# Nanobody substitutions against a VOC family protein

The target was a VOC family protein from Micrococcales: MFTGMLGNCTVSDVARAEHWYARLFGRSPDHRPMDGLLEWHLAPGYGVQVYCEPERAGHSTLVLEVADLDAQASRLLESGIEHYGPQPGGGARILQLQDPDGNRVVLASPLAGLAR

The starting binder was this nanobody (VHH): QVQLQESGGGLVQAGGSLRLSCTASGRTSDIKVMGWFRQAPGKDREFVAAILWSEGLTDNAGSVKGRFTISRDNAKNTVYLQMNSLKPEDTAVYYCAARDDLKYSGEKGYRYWGQGTQVTVSS

In silico complex, binder last:
Amino acid sequence: MFTGMLGNCTVSDVARAEHWYARLFGRSPDHRPMDGLLEWHLAPGYGVQVYCEPERAGHSTLVLEVADLDAQASRLLESGIEHYGPQPGGGARILQLQDPDGNRVVLASPLAGLAR
Amino acid sequence: QVQLQESGGGLVQAGGSLRLSCTASGRTSDIKVMGWFRQAPGKDREFVAAILWSEGLTDNAGSVKGRFTISRDNAKNTVYLQMNSLKPEDTAVYYCAARDDLKYSGEKGYRYWGQGTQVTVSS
Repeated sequence: MFTGMLGNCTVSDVARAEHWYARLFGRSPDHRPMDGLLEWHLAPGYGVQVYCEPERAGHSTLVLEVADLDAQASRLLESGIEHYGPQPGGGARILQLQDPDGNRVVLASPLAGLAR
Repeated sequence: QVQLQESGGGLVQAGGSLRLSCTASGRTSDIKVMGWFRQAPGKDREFVAAILWSEGLTDNAGSVKGRFTISRDNAKNTVYLQMNSLKPEDTAVYYCAARDDLKYSGEKGYRYWGQGTQVTVSS
């Protein structure tokens, strides 16, 4: 029985990544296990690790469900995270982002369009 | 509570190697990170290396990167610091430390500390 999940995004510079992900999540990291590792715990049982490993940086992908994709798109622009806005994807909508290392971060509506 | 016991310190010639061990006892299921700090005479204590207990992710200070390797043996509740290519500036008391709370960064996040083991690197 699985009881949780932490997604790992690999980055090349922790301070630069902290700045970007703090704007993505709207707050500072919840945990700082080591200088090279930051964590946001988004809900009980799941979260995101941002880990400094320059040799592997830029090849991670995260898909994050959000309640109100349009509100997030507006908030992110105001915070300085550029994007091309929400896109249709069959019965769902997504917002594609890239962090400073080129990791792909996708925000998705959890409506019927994400169900199979 | 958690108690930490270091071993493996000693005198070694420059260019040599030494392996430190630290065994945790007590409420070890609460440990989230174990690490090593060091303090040379007249200097502030500084971070050396740390390992995330559950996943094995590591972090090393720039000054020891490529020369020191932290590892762990989960079954023995033990962390190791393999120190290669030792230099006289590595001379210090080395402390094992552990965290059960990940909210704070840096040395302040480490609640449990060992007594320290002396490493002396002769030229």

The site centered on a target loop, H31 to G36, with nonpolar P33 and M34 in its middle. Beside it lay the strand residues N8, L37, E39, Q49 and Y51, and P54 from another loop. The nanobody met the strands and the end of the central loop with CDR2, and the start of that loop mainly with CDR3. Residues are numbered sequentially along each chain, not by an antibody scheme.

All structures here were predicted, and all verdicts on binding were computed from them, not measured. Each round was built on the running best and compared with it.

Round 1. The substitutions D59->N and S105->G were made in the starting nanobody. D59 had touched the target's M34 and hydrogen-bonded to the backbone of D35 and G36, close to D35's negative charge, while binder S105 had rested against target R32. The variant ranked far worse and could not be placed reliably on the target. Any relief of charge repulsion may have been outweighed by poorer hydrogen bonds or a floppier CDR3.

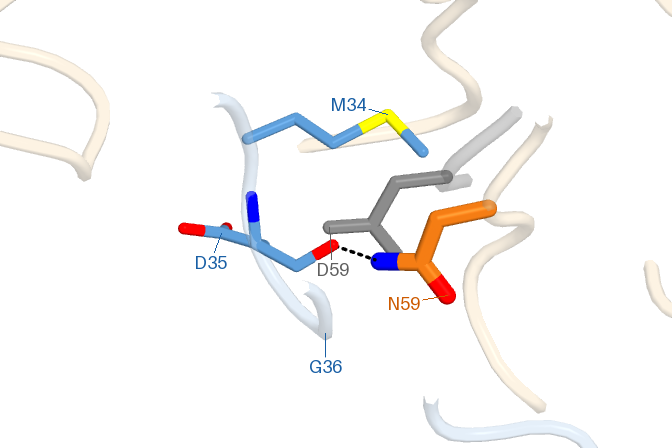
D59->N beside target M34, D35 and G36, with the old side chain in gray, the new one in orange and target residues in blue. In every panel, a dashed line is a polar contact in that particular model; a bond that most other predictions lack is treated as absent in the text.

Round 2. K32->N changed a CDR1 residue with no steady target contact, and L57->I changed a CDR2 leucine lying against the target's L37 and Y51. Together they were predicted to destabilize the complex greatly, and no dependable binding arrangement emerged. Isoleucine branches closer to the backbone than leucine and may have fitted this patch poorly, though the CDR1 change could also have been responsible.

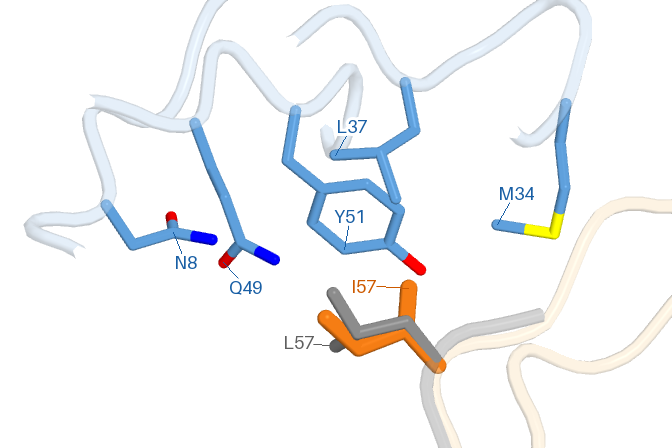
L57->I, overlaid on the earlier design's pose, with target L37, Y51 and their neighbors.

Round 3. L102->R replaced a CDR3 leucine that had touched the target's H31 and P33 and shared a backbone hydrogen bond with R32. This design ranked better and became the running best. R102 kept the contact with P33 and formed a salt bridge with target E39. Elsewhere, binder L52 settled against target M34 and L37, and binder K103 against H31, while binder V33 drew back from P33 and binder R99 lost its bond to the R32 backbone. Arginine probably suited the spot because its stem could lie along the proline while its broad, charged tip met the glutamate.

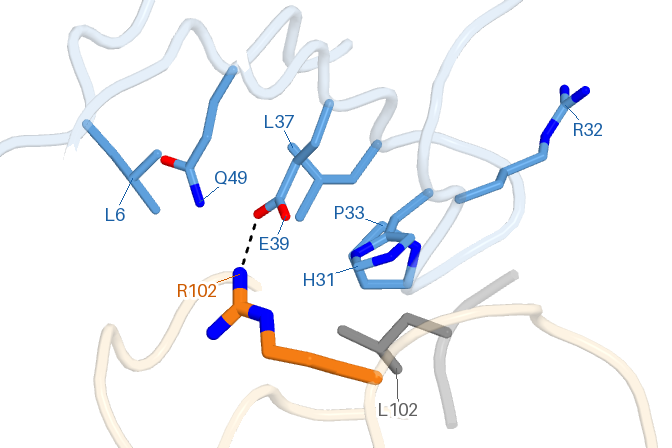
L102->R among target residues including H31, R32, P33 and E39.

Round 4. Next came S105->L. In the running best, this CDR3 serine shared a backbone hydrogen bond with the target's R32, touched M34 and D35, and hydrogen-bonded to D35. With leucine there, the design ranked far worse and its position on the target became uncertain. A larger side chain without a hydroxyl probably could not nestle so closely against the target loop.

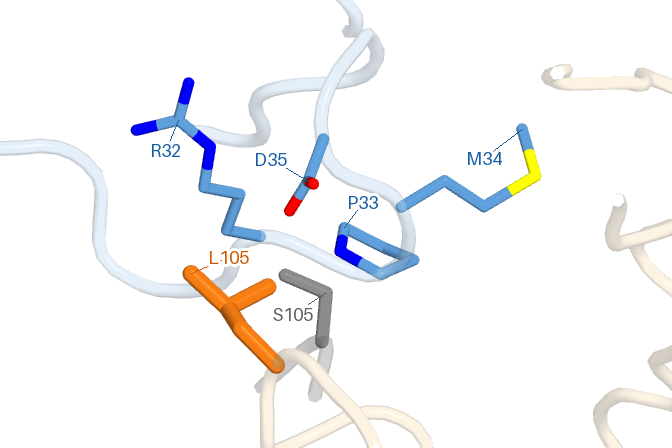
S105->L, overlaid on the earlier design's pose, with target R32, P33, M34 and D35.

Round 5. A50->L enlarged a CDR2 alanine that sat against the target's M34. The prediction was a strongly destabilized complex, with no trustworthy placement of the nanobody. Leucine is usually a good partner for methionine, but binder L52 and D59 already flanked this one, so there may have been no room.

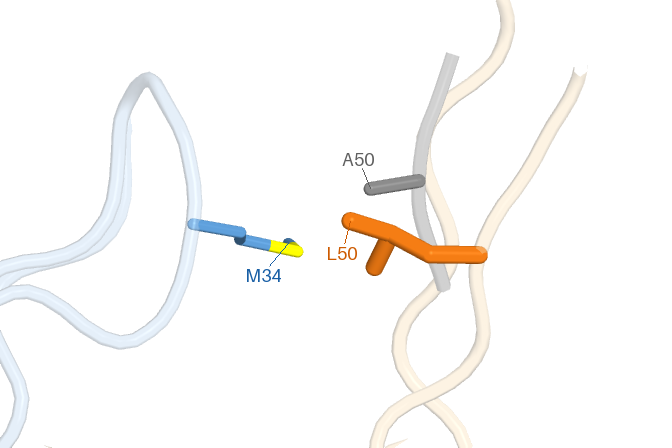
A50->L next to target M34.

Round 6. R102->K exchanged one positive residue for another where arginine had touched the target's P33 and paired with E39. The lysine variant ranked far worse. It still made both the P33 contact and the salt bridge, so the contacts did not explain the drop. Arginine's flat guanidinium group may have offered better hydrogen-bond geometry than lysine's amine.

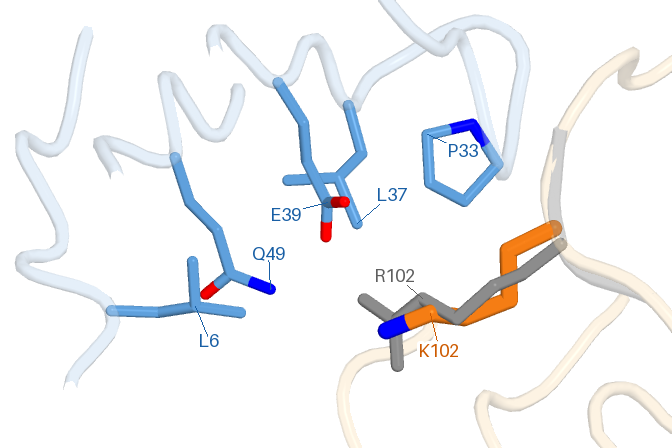
R102->K with target L6, P33, L37, E39 and Q49.

Round 7. Two CDR2 neighbors changed together, L57->R and T58->S. The leucine had leaned on the target's L37 and Y51, and the threonine's backbone had hydrogen-bonded to Y51. The pair was predicted to destabilize the complex severely, leaving no clear binding mode. A charge on that nonpolar patch was a plausible cause, although serine may also have held the backbone in shape less well than threonine.

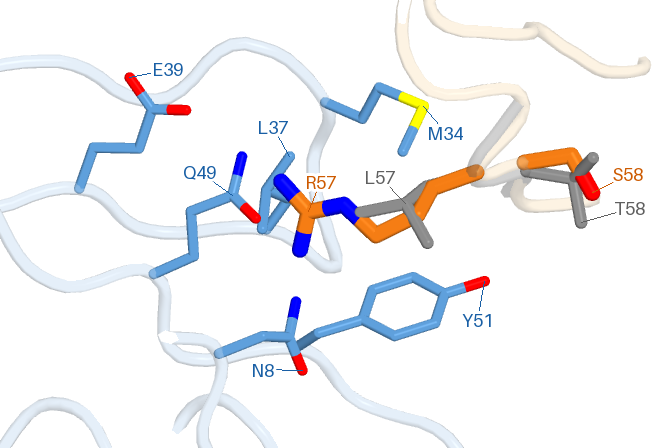
L57->R and T58->S, overlaid on the earlier design's pose, near target L37, E39, Q49 and Y51.

Round 8. E55->N was combined with L57->V. Binder E55 had hydrogen-bonded to the target's Q49 while sitting near the like-charged E39, and binder L57 had covered L37 and Y51. The result ranked far worse, and the nanobody found no convincing position. Both new side chains were shorter and may have fallen short of their partners, but their effects could not be separated.

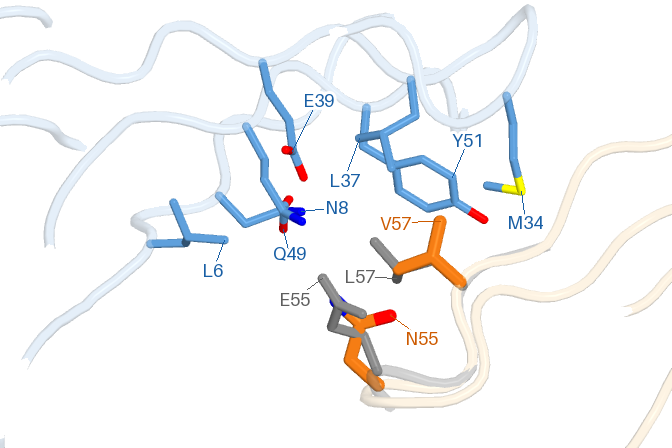
E55->N and L57->V, overlaid on the earlier design's pose, near target L37, E39, Q49 and Y51.

Round 9. In CDR3, D100->N neutralized a residue with no consistent target contact, and R102->K again replaced the arginine that met target P33 and E39. A large loss of stability was predicted, this time without a reliable structure for the complex. Lysine alone had been costly in round 6, and the added asparagine did not rescue it.

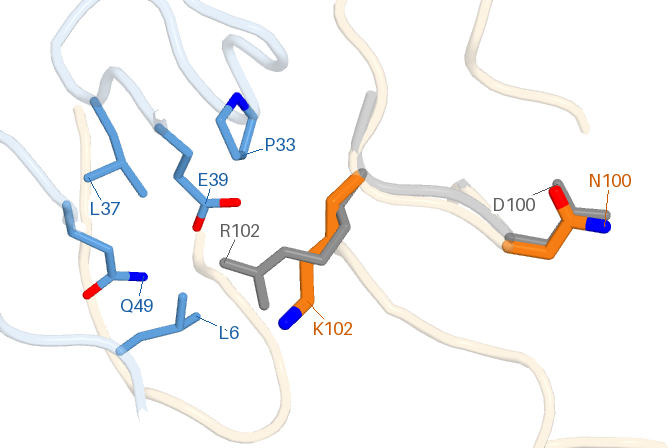
D100->N and R102->K, overlaid on the earlier design's pose, with target P33, E39 and nearby residues.

Round 10. S105->F put an aromatic ring in place of the serine tucked against the target's R32, M34 and D35. It ranked far worse, and no credible fit to the target remained. Phenylalanine thus behaved like leucine, which supported the idea that this position had little space for bulk or depended on serine's hydrogen bonding.

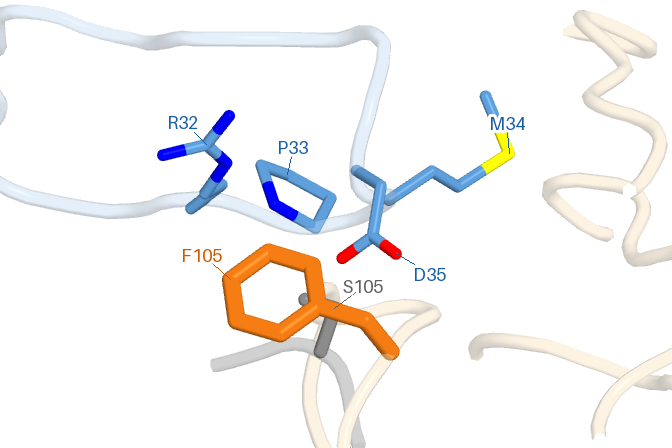
S105->F, overlaid on the earlier design's pose, beside target R32 through D35.

Round 11. E55->Q and Y104->E were tried together. E55 had bonded to the target's Q49 near the acidic E39, while binder Y104 had only grazed target R32. The substitutions were predicted to stabilize the complex, and both joined R102 in the running best. Q55 kept the hydrogen bond to Q49, E104 likewise only brushed R32, and binder L52 lost its contact with target L37. Glutamine plausibly helped by removing repulsion while preserving a reach that asparagine had lacked. However, E104 could have added a loose attraction to R32, and neither change was tested alone.

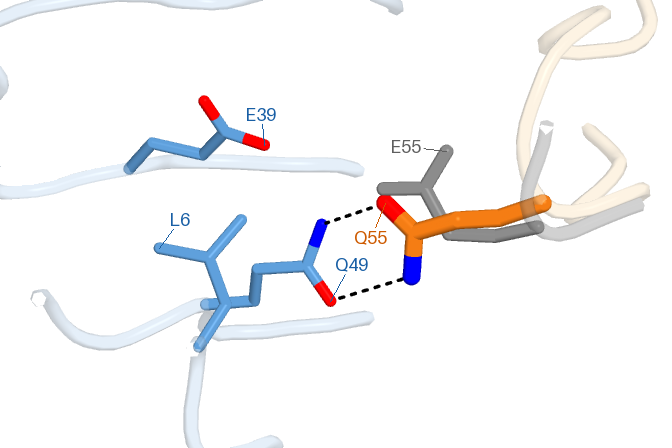
E55->Q with target L6, E39 and Q49.

Round 12. T58->G and D59->L altered the threonine whose backbone bonded to the target's Y51 and the aspartate that touched target M34 and bonded to the D35 and G36 backbone. This variant ranked far worse. G58 kept the bond to Y51, and L59 lay against M34, G36 and Y51, but the aspartate's hydrogen bonds were gone, as was the bond from binder R99 to the target's P33 backbone. Nonpolar contact apparently could not replace those polar anchors, and glycine may also have loosened CDR2.

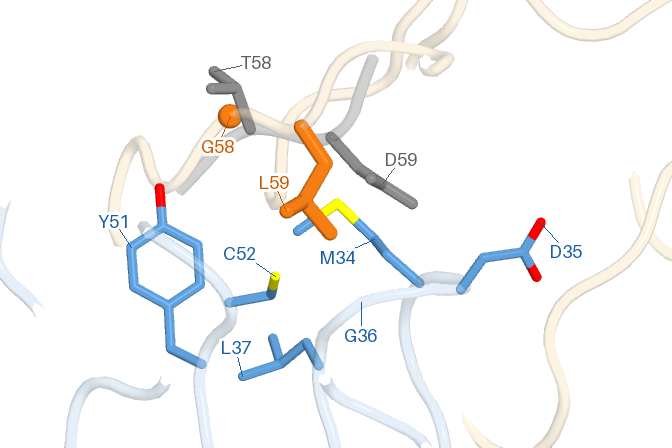
T58->G and D59->L among target residues including M34, D35, G36 and Y51.

Round 13. L57->F enlarged the leucine on the target's L37 and Y51, and R99->K replaced the CDR3 arginine bonded to the backbone of target P33. Predicted stability was essentially unchanged, so the running best was kept. Both new residues reproduced the old contacts, although binder L52 no longer touched target M34. The patch seemed able to accept an aromatic ring, and lysine could evidently supply the hydrogen bond, at least in this combination.

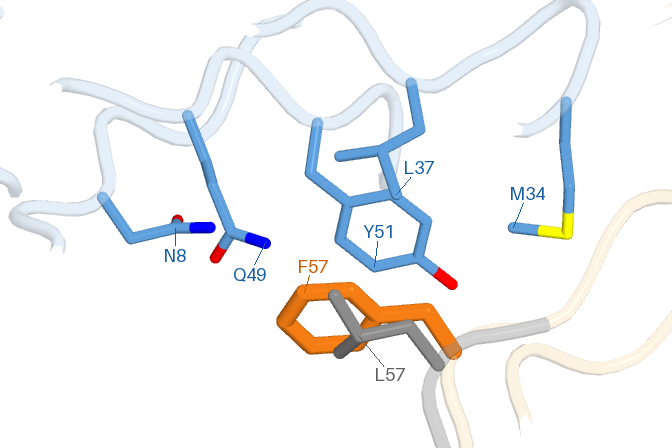
L57->F with target N8, M34, L37, Q49 and Y51.

Round 14. K108->E reversed the charge of a CDR3 residue that had no lasting contact with the target. The design ranked about level with the running best and was not carried forward. E108 found no steady partner either, which probably explained why the charge mattered so little.

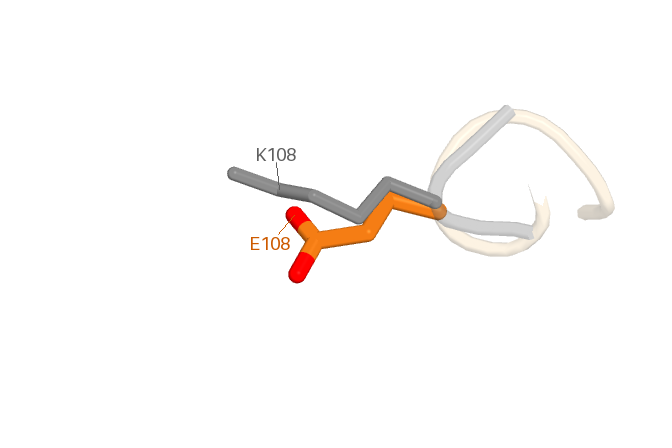
K108->E, with no target residue close enough to be drawn.

Round 15. Q55->S and T58->E changed two CDR2 residues that hydrogen-bonded to the target, at Q49 and Y51 respectively. The complex was predicted to be much less stable, and its arrangement could not be settled. Serine may have been too short to reach Q49, while the glutamate added negative charge at a site that already held acidic residues. Either could have contributed.

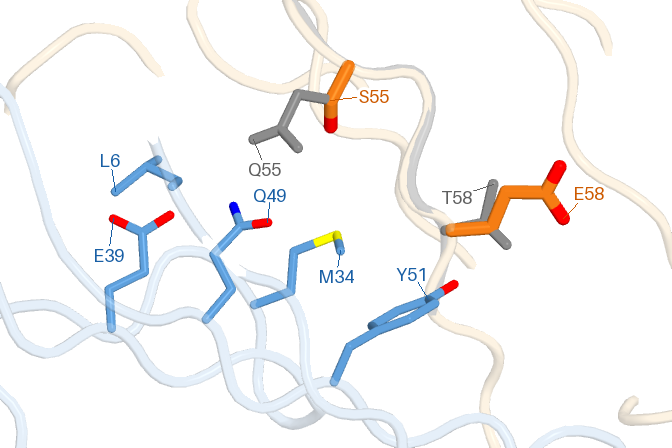
Q55->S and T58->E, overlaid on the earlier design's pose, near target E39, Q49 and Y51.

Round 16. D59->Q and S105->P both faced the target loop, where the aspartate had bonded to the D35 and G36 backbone and the serine to R32 and D35. They ranked far worse. Q59 still touched target M34 but bonded to the backbone of C52 instead, P105 merely rested against R32, and binder R99 lost its bond to P33. Proline has no backbone NH to donate and glutamine is longer than aspartate, so the pair likely unpicked the hydrogen bonds along the loop.

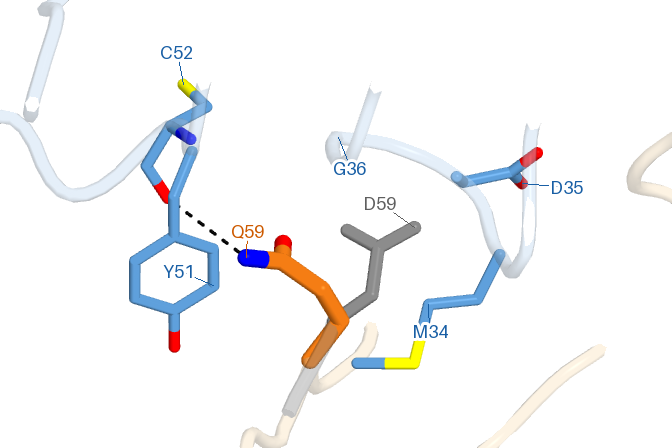
D59->Q with target M34, D35, G36, Y51 and C52.

Round 17. K32->E was paired with L57->F. The CDR1 lysine had lacked a steady target partner, and the leucine had lain on target L37 and Y51. This combination was predicted to destabilize the complex. F57 kept the leucine's contacts, while binder E32 hydrogen-bonded to target H31 and touched H31 and P33. Binder V33 and L52 gained contacts with P33 and L37, respectively. However, R102 lost both P33 and its salt bridge to E39, and K103 traded its backbone bond with target R32 for a bond to H41. Since F57 had been tolerated in round 13, albeit alongside K99, the likelier cause was E32 displacing CDR3.

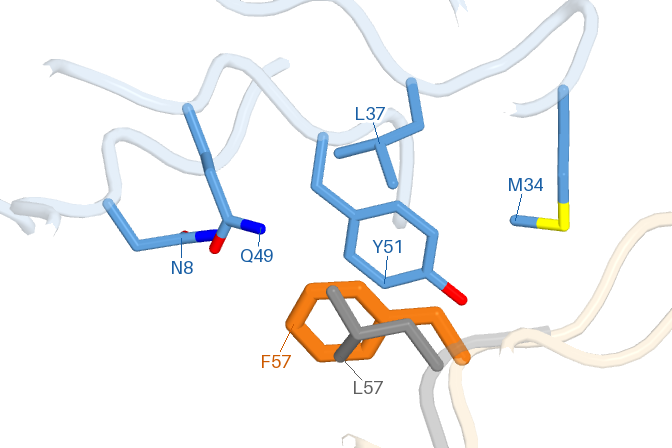
L57->F beside target L37, Y51 and surrounding residues.

Round 18. R102->L and K103->L made two CDR3 residues nonpolar. The arginine had engaged the target's P33 and E39, and the lysine had touched H31 and shared a backbone bond with R32. The design ranked far worse, and the nanobody shifted on the target. L102 resumed its original contacts with H31, R32 and P33, L103 only skimmed target D30 to R32, and binder S105 lost its backbone bond to R32. Giving up the arginine probably accounted for part of the loss, and the disturbed backbone pairing may have added to it.

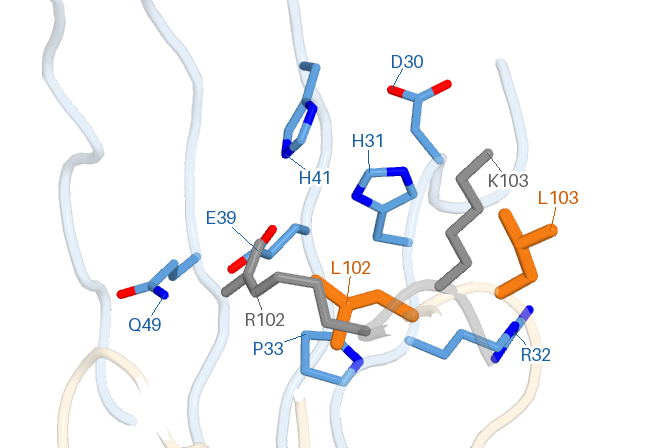
R102->L and K103->L with target D30 through P33, E39, H41 and Q49.

Round 19. V33->M lengthened a CDR1 valine that had lightly touched the target's P33, and R99->L replaced the arginine bonded to that proline's backbone. Predicted stability fell sharply, and the nanobody had no well-defined place on the target. Leucine's side chain cannot donate a hydrogen bond as arginine's and lysine's can, which may have been the cause, though crowding by methionine was also possible.

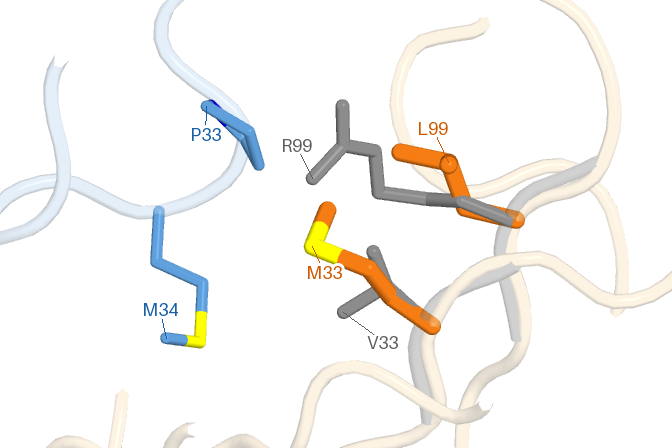
V33->M and R99->L, overlaid on the earlier design's pose, with target P33 and M34.

The best design overall came from round 11 and carried E55->Q, L102->R and Y104->E: QVQLQESGGGLVQAGGSLRLSCTASGRTSDIKVMGWFRQAPGKDREFVAAILWSQGLTDNAGSVKGRFTISRDNAKNTVYLQMNSLKPEDTAVYYCAARDDRKESGEKGYRYWGQGTQVTVSS

It ranked far better than the starting nanobody, and its interface was predicted with moderate confidence.

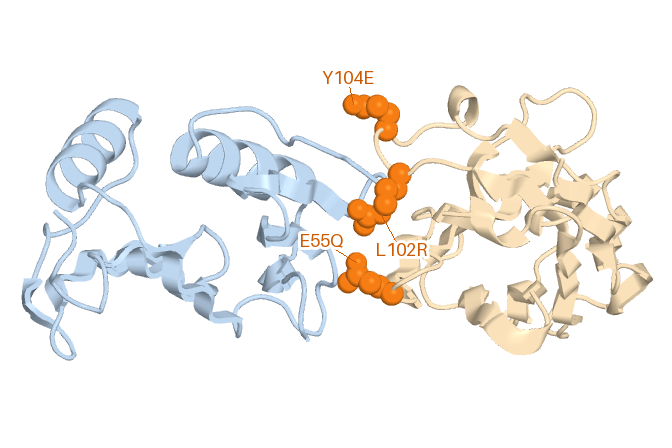
The whole final complex, with the target in pale blue, the binder in pale orange and the side chains that differ from the start as orange spheres.

Against this target, the predictions favored a binder that held the H31 to G36 loop through hydrogen bonds to its backbone. Binder K103 and S105 paired with target R32, R99 bonded to P33, and D59 bonded to D35 and G36. That pointed to a small, polar serine at 105, a hydrogen-bond donor such as arginine or lysine at 99, and aspartate at 59 despite the like charge nearby. At 102, spanning target P33 and E39, the preference was specifically for arginine over leucine or lysine.

Along the strands, the predictions favored a neutral glutamine at 55 long enough to reach target Q49, leucine or possibly phenylalanine at 57 against L37 and Y51, and a retained threonine at 58 with its backbone bonded to Y51. Target M34 was best served by binder L52 and a small residue at 50.

The clearest things to avoid, each tested alone, were bulky nonpolar side chains at 50 or 105 and lysine at 102. Paired substitutions argued more tentatively against shortening 55, putting a charged or beta-branched residue at 57, making 59, 99 or 103 nonpolar, and adding CDR1 contacts at the expense of those made by CDR3.